The target is coiled-coil-helix-coiled-coil-helix domain-containing protein 7.

Target sequence: MKNTDAARMNPCLKEQEQTYKCFHKNNFDKEACQLHIENYKSCKSFWNFVKSERMRKGIRPALPPVEEREQIKQEYMSRFSTS

Starting nanobody, numbered sequentially along the chain: EVQLVESGGGLVQPGGSLRLSCAASGRTSDILLMAWYRQAPGKGRELVAGILFNGGTFYADSVKGRFTISRDNAKNTLYLQMNSLRPEDTAVYYCVAMALPLGYSGYSSDDDNAYWGQGTLVTVSS

All structures and outcomes described here are computed rather than measured, so real binding may differ.

The edit p.Tyr107Ser, in the binder's CDR3, is evaluated for its effect on binding, and the prediction is neutral. Tyr107 rests against the target's Leu13, whereas serine only grazes target Lys14, which also gains a contact with binder Pro101. The aromatic ring appears dispensable. The starting design remains the template, the best design so far and the one on which the next mutant is built.

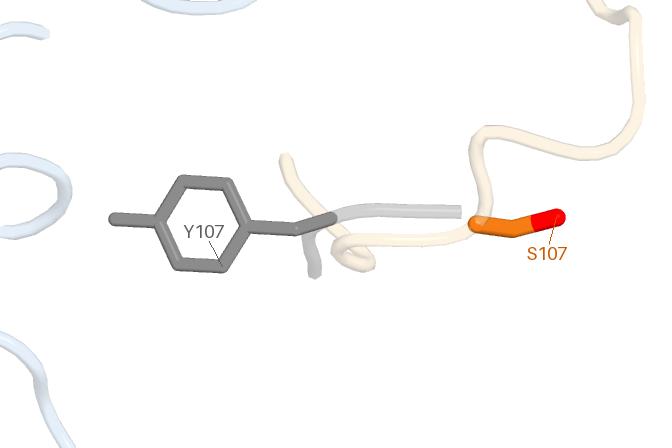
The p.Tyr107Ser site, with the old binder laid onto the new pose, the old side chain gray and the new one orange; target residues, blue in close-ups, are too distant to be drawn here. Here and below, any dashes link polar atoms that lie close in one sampled model; some don't hold up in repeat predictions, and the text doesn't count them.

The p.Pro101Leu mutant, also in CDR3, is predicted to be a stronger binder than the template. Proline lies against target Glu15, while leucine packs against both Lys14 and Glu15 and adds a backbone hydrogen bond to Glu15. Replacing proline frees a backbone NH and relaxes the loop's geometry, which may help it fit this helix. Elsewhere, binder Leu102 gains target Arg69, and binder Leu32 loses target Phe80. The edit is carried forward.

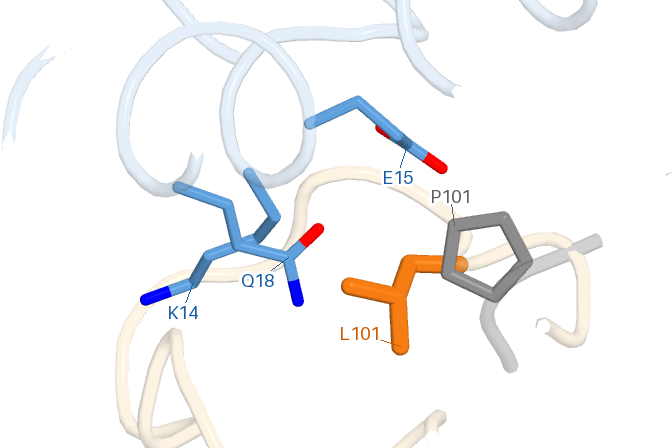
The p.Pro101Leu edit beside target Lys14, Glu15 and Gln18.

With p.Ala114Glu in CDR3, predicted affinity for the target increases. Alanine has no steady partner, and glutamate just reaches target His36, while binder Leu33 loses its contact with target Leu35. A carboxylate can accept a hydrogen bond from histidine, although so slight a contact supports this explanation only weakly. This mutant becomes the template.

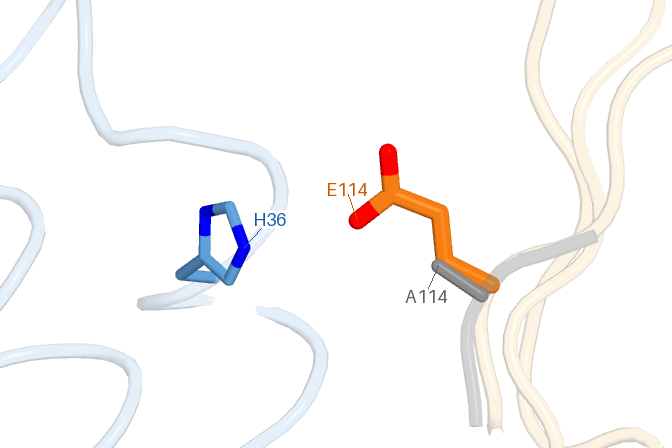
The p.Ala114Glu edit beside target His36.

For p.Leu33Tyr in CDR1, the predicted effect on binding is strongly unfavorable. Leucine sits against target Glu38 and Asn39, but with tyrosine the binder cannot be placed reliably on the target. The likely inference is that this helix face leaves too little room for a long, rigid ring. The template keeps Leu33.

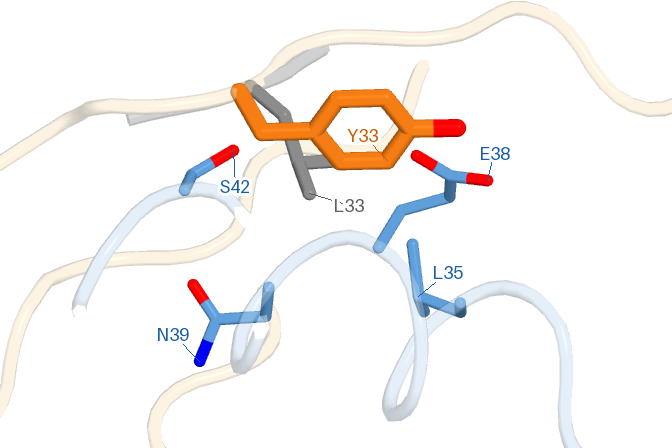
The p.Leu33Tyr edit with target Leu35, Glu38, Asn39 and Ser42.

The p.Phe58Tyr mutant, in CDR2, is modelled as a weaker binder than the template. Phenylalanine spans target Gln34 and Glu38, one helical turn apart. Tyrosine holds only Gln34, although binder Leu33 regains target Leu35. The added hydroxyl may shift the ring away from the aliphatic part of Glu38. Phe58 stays.

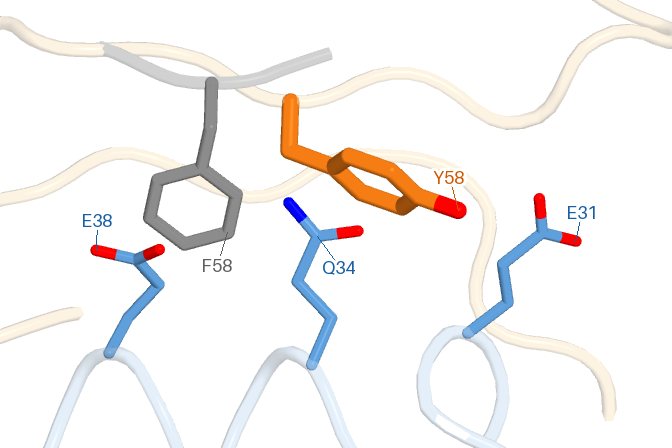
The p.Phe58Tyr edit with target Glu31, Gln34 and Glu38.

With p.Asn54Ile in CDR2, computed affinity decreases sharply. Asparagine makes no lasting contact, whereas isoleucine meets target Phe46, Lys73 and Met77, but with the binder in a different pose. A new hydrophobic side chain may favor another arrangement at the expense of the rest of the interface, so added contacts need not mean a better design. The edit is dropped.

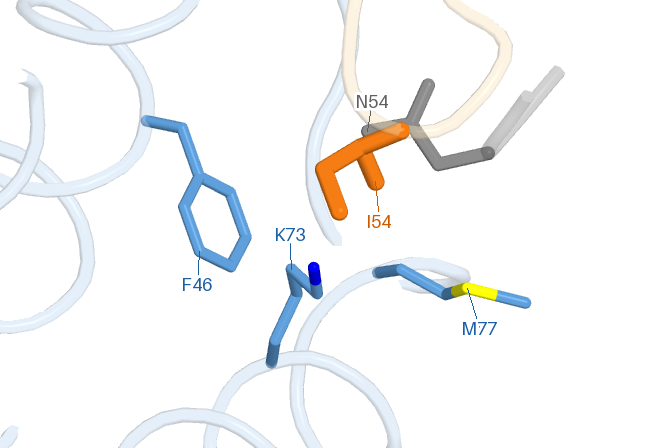
The p.Asn54Ile edit with target Phe46, Lys73 and Met77, the old binder laid onto the new pose.

The CDR3 edit p.Asp110Pro is assessed for binding, and the computed call is neutral. Aspartate brushes target Lys14. With proline, there is a backbone hydrogen bond to target Gln18, and binder Leu33 again meets target Leu35. These contacts bring no evident net benefit, and the template is unchanged.

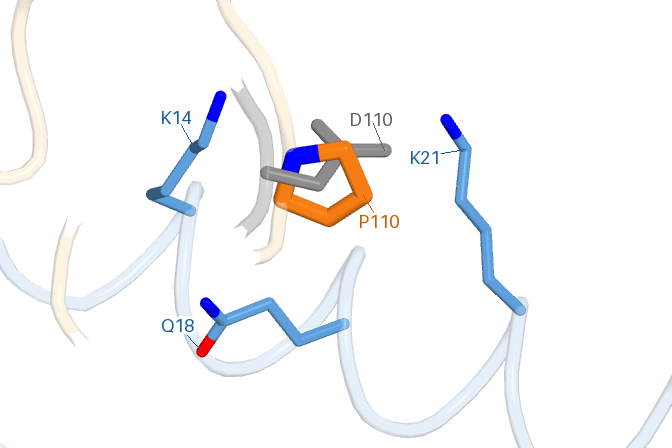
The p.Asp110Pro edit with target Lys14, Gln18 and Lys21.

The p.Tyr104His mutant, in CDR3, is expected to bind no differently from the template. Either ring lies against target Val66, suggesting that this contact tolerates a smaller, more polar side chain. The contact between binder Leu33 and target Leu35 returns here too; it comes and goes without tracking the outcome. Tyr104 is retained.

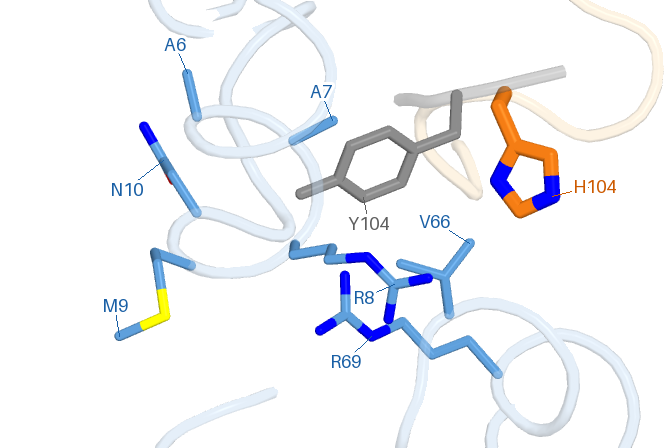
The p.Tyr104His edit with target Ala6 through Asn10, Val66 and Arg69.

With p.Phe53Glu in CDR2, predicted affinity falls steeply. Phenylalanine packs against target Phe80 and Ser81, and the glutamate mutant yields no trustworthy model of the complex. Burying a carboxylate beside an aromatic ring means stripping away its water without supplying a countercharge, which plausibly accounts for the loss. The edit is discarded.

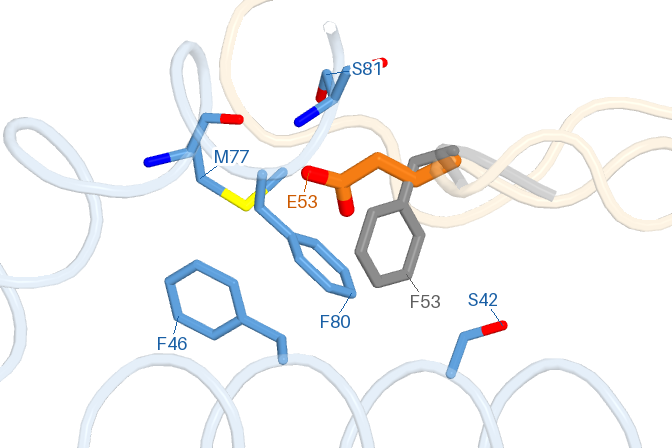
The p.Phe53Glu mutant laid onto the earlier design's pose, with target Ser42, Phe46, Met77, Phe80 and Ser81.

For p.Asn54Arg in CDR2, the predicted effect on binding is favorable. Where asparagine has no steady partner, arginine lies against target Phe80, forms hydrogen bonds to the backbone of Phe80 and Ser83, and makes a further hydrogen bond to Ser83. Binder Leu33 also regains target Leu35. Arginine seems suited to this helix end because its long stem can pack while its charged tip donates hydrogen bonds. The edit joins the template.

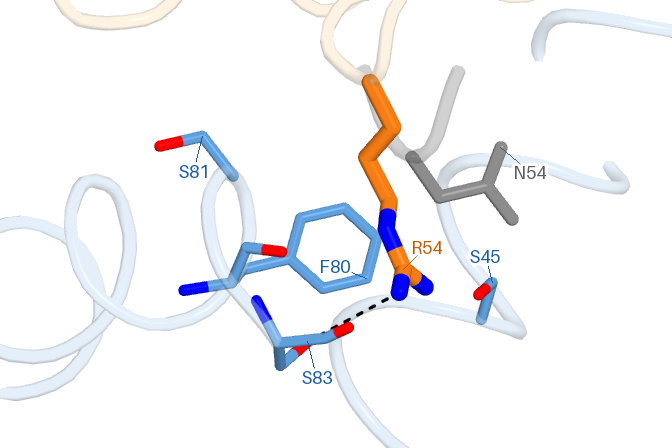
The p.Asn54Arg edit with target Ser45, Phe80, Ser81 and Ser83.

The p.Tyr107Val mutant, in CDR3, is predicted to bind about as well as the template. Tyr107 now only skims target Asn3 and Lys14. Valine has no steady contact, and binder Tyr104 loses target Val66, so neither tyrosine appears to contribute much. The edit is not kept.

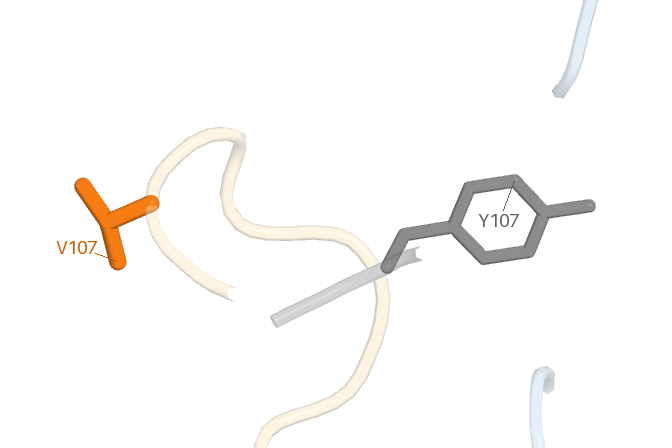
The p.Tyr107Val site, with the old binder laid onto the new pose and no target residue near enough to draw.

With p.Arg27Lys in CDR1, modelled affinity is maintained. Arginine forms a salt bridge with target Glu70 but also sits near the positive charge of target Lys73, while lysine engages neither steadily. Losing an attraction and a repulsion together may leave little net change. The template keeps Arg27.

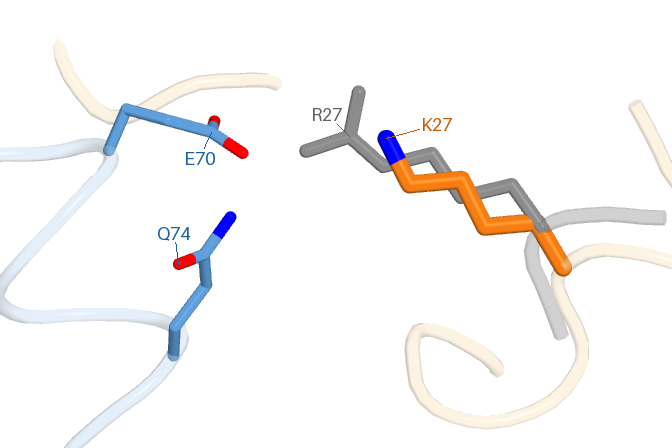
The p.Arg27Lys edit with target Glu70 and Gln74.

The CDR3 edit p.Tyr107Thr is evaluated for binding, and the prediction is neutral. Tyrosine's glancing contacts with target Asn3 and Lys14 disappear, and threonine makes no steady ones of its own. Together with serine and valine, this points to a tolerant position at the rim of the interface. Tyr107 stays.

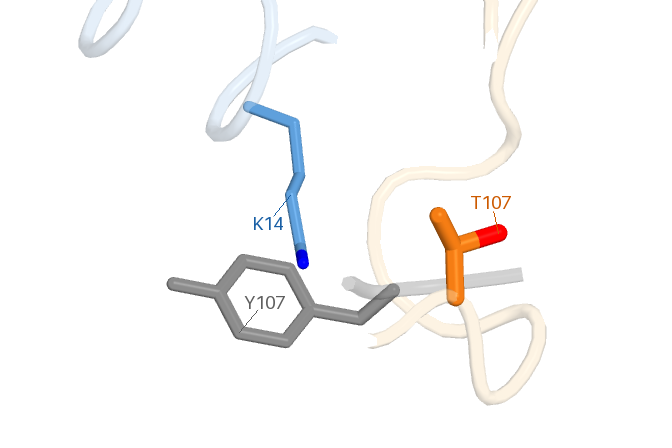
The p.Tyr107Thr edit with target Lys14, the old binder laid onto the new pose.

The p.Phe58Asn mutant, in CDR2, is predicted to be a much weaker binder than the template. In place of a ring covering target Gln34 and Glu38, the short amide scarcely reaches Gln34. Tyrosine preserves part of this packing and costs less, which suggests that the site rewards a broad nonpolar face across both residues. Phe58 is retained.

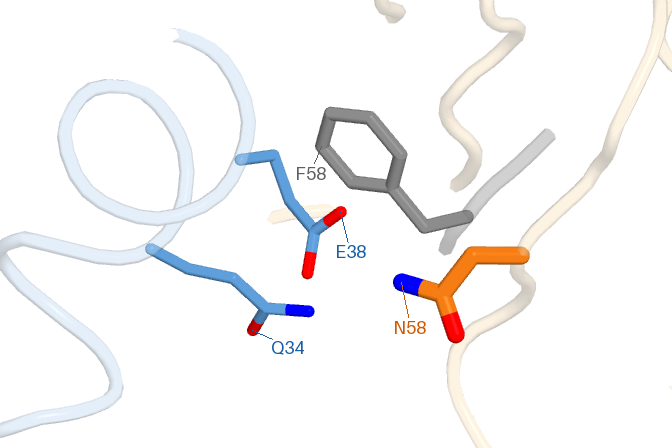
The p.Phe58Asn edit with target Gln34 and Glu38.

With p.Leu101Lys in CDR3, predicted affinity increases. Leucine's packing against target Lys14 and Glu15 and its backbone hydrogen bond give way to a light touch on Glu15, while binder Asn113 picks up target Lys14. The contacts alone do not explain the gain. Lysine may be attracted to Glu15 at a distance while sharing leucine's freedom from the constraints of proline. Lys101 replaces leucine in the template.

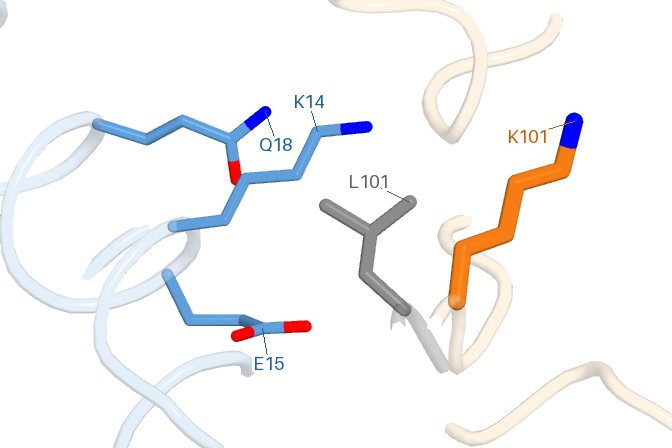
The p.Leu101Lys edit with target Lys14, Glu15 and Gln18.

For p.Asn113Tyr in CDR3, the computed effect on binding is unfavorable. Tyrosine keeps asparagine's hydrogen bond to target Gln18, but packs against that residue instead of target Lys14. Its binder neighbor Glu114 also loses the hydrogen bond it now makes to target His36 in the template. The larger ring may disturb this stretch of the loop. Asn113 stays.

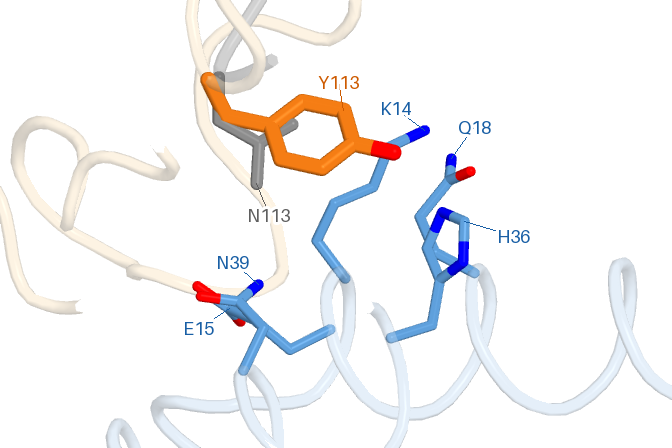
The p.Asn113Tyr edit with target Lys14, Glu15, Gln18, His36 and Asn39.

The p.Arg54Gln mutant, in CDR2, is expected to be a weaker binder than the template. Like arginine, glutamine rests on target Phe80 and forms a hydrogen bond to the backbone of Ser83, and it bonds to the Phe80 backbone as well. These contacts do not account for the decline. Arginine's positive charge may matter here, near the C-terminal end of a helix and of the modelled target chain. The template keeps Arg54.

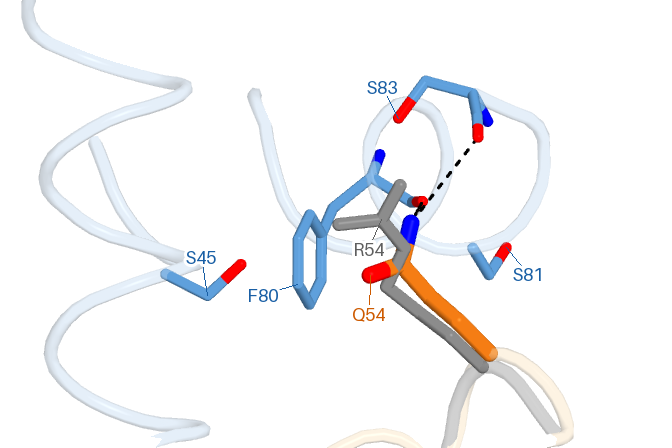
The p.Arg54Gln edit with target Ser45, Phe80, Ser81 and Ser83.

With p.Arg54Leu, at the same position, predicted affinity decreases greatly. Arginine engages target Phe80 and the Ser83 backbone, whereas the leucine mutant has no dependable docked position. Leucine's side chain offers neither charge nor hydrogen bonds, and the similar outcome with isoleucine suggests that nonpolar bulk alone is unsuitable here. The edit is dropped.

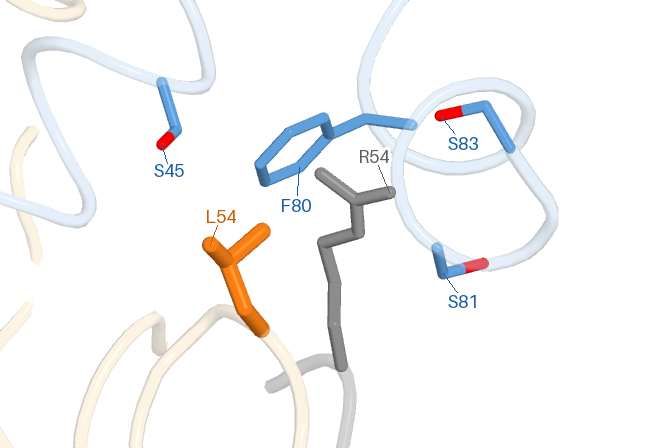
The p.Arg54Leu mutant laid onto the earlier design's pose, with target Ser45, Phe80, Ser81 and Ser83.

The CDR2 edit p.Phe53Ile is assessed for binding, and the prediction is favorable. Phenylalanine in the template touches target Met77, Phe80 and Ser81, and isoleucine packs against the same residues, so the contacts leave the gain unexplained. A compact, branched side chain may fit more comfortably while keeping the hydrophobic character that glutamate lacks. The edit is carried forward.

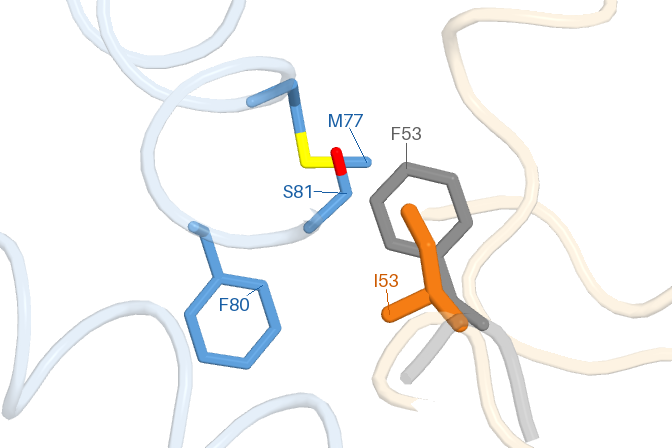
The p.Phe53Ile edit with target Met77, Phe80 and Ser81.

The best design overall combines p.Phe53Ile, p.Asn54Arg, p.Pro101Lys (by way of leucine) and p.Ala114Glu. It is predicted to bind far better than the starting nanobody, and its interface is modelled with confidence.

Final sequence: EVQLVESGGGLVQPGGSLRLSCAASGRTSDILLMAWYRQAPGKGRELVAGILIRGGTFYADSVKGRFTISRDNAKNTLYLQMNSLRPEDTAVYYCVAMALKLGYSGYSSDDDNEYWGQGTLVTVSS

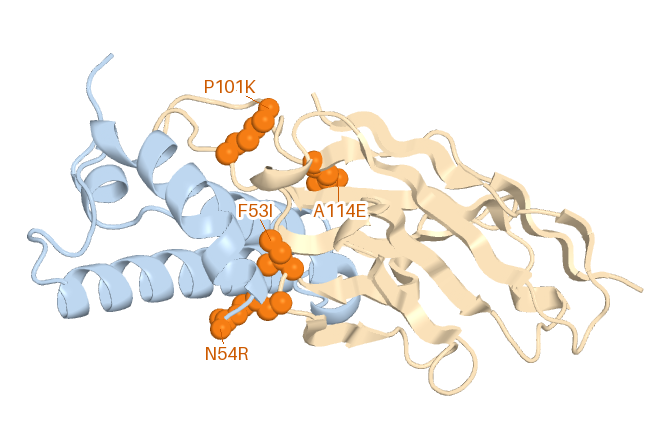
The whole final complex, with the target pale blue, the binder pale orange and the side chains that differ from the start as orange spheres.

The predictions favor a binder that lays well-fitted nonpolar side chains across this target's helices. Binder Leu33 and Phe58 cover target Gln34, Glu38 and Asn39, with a preference for a modest aliphatic group at 33 and a plain aromatic ring at 58. Binder position 53 does best with a hydrophobic residue against target Met77 and Phe80, isoleucine ahead of phenylalanine. The binder's Leu32, Tyr37, Leu47, Met98, Leu100 and Leu102 add further packing, and its Asp30 and Asp112 form salt bridges with target Lys73 and Lys14, respectively, though no mutant tests these positions.

Around that packing, the predictions favor polar and charged binder residues: arginine at 54 by target Phe80 and Ser83, lysine at 101 near target Glu15, asparagine at 113 by target Gln18, and glutamate at 114 by target His36. Binder positions 27, 104, 107 and 110 are indifferent to the replacements tried. The choices predicted to weaken binding, and so to avoid, are tyrosine at 33 or 113, glutamate at 53, tyrosine or asparagine at 58, and an uncharged substitute for arginine at 54, above all leucine or isoleucine.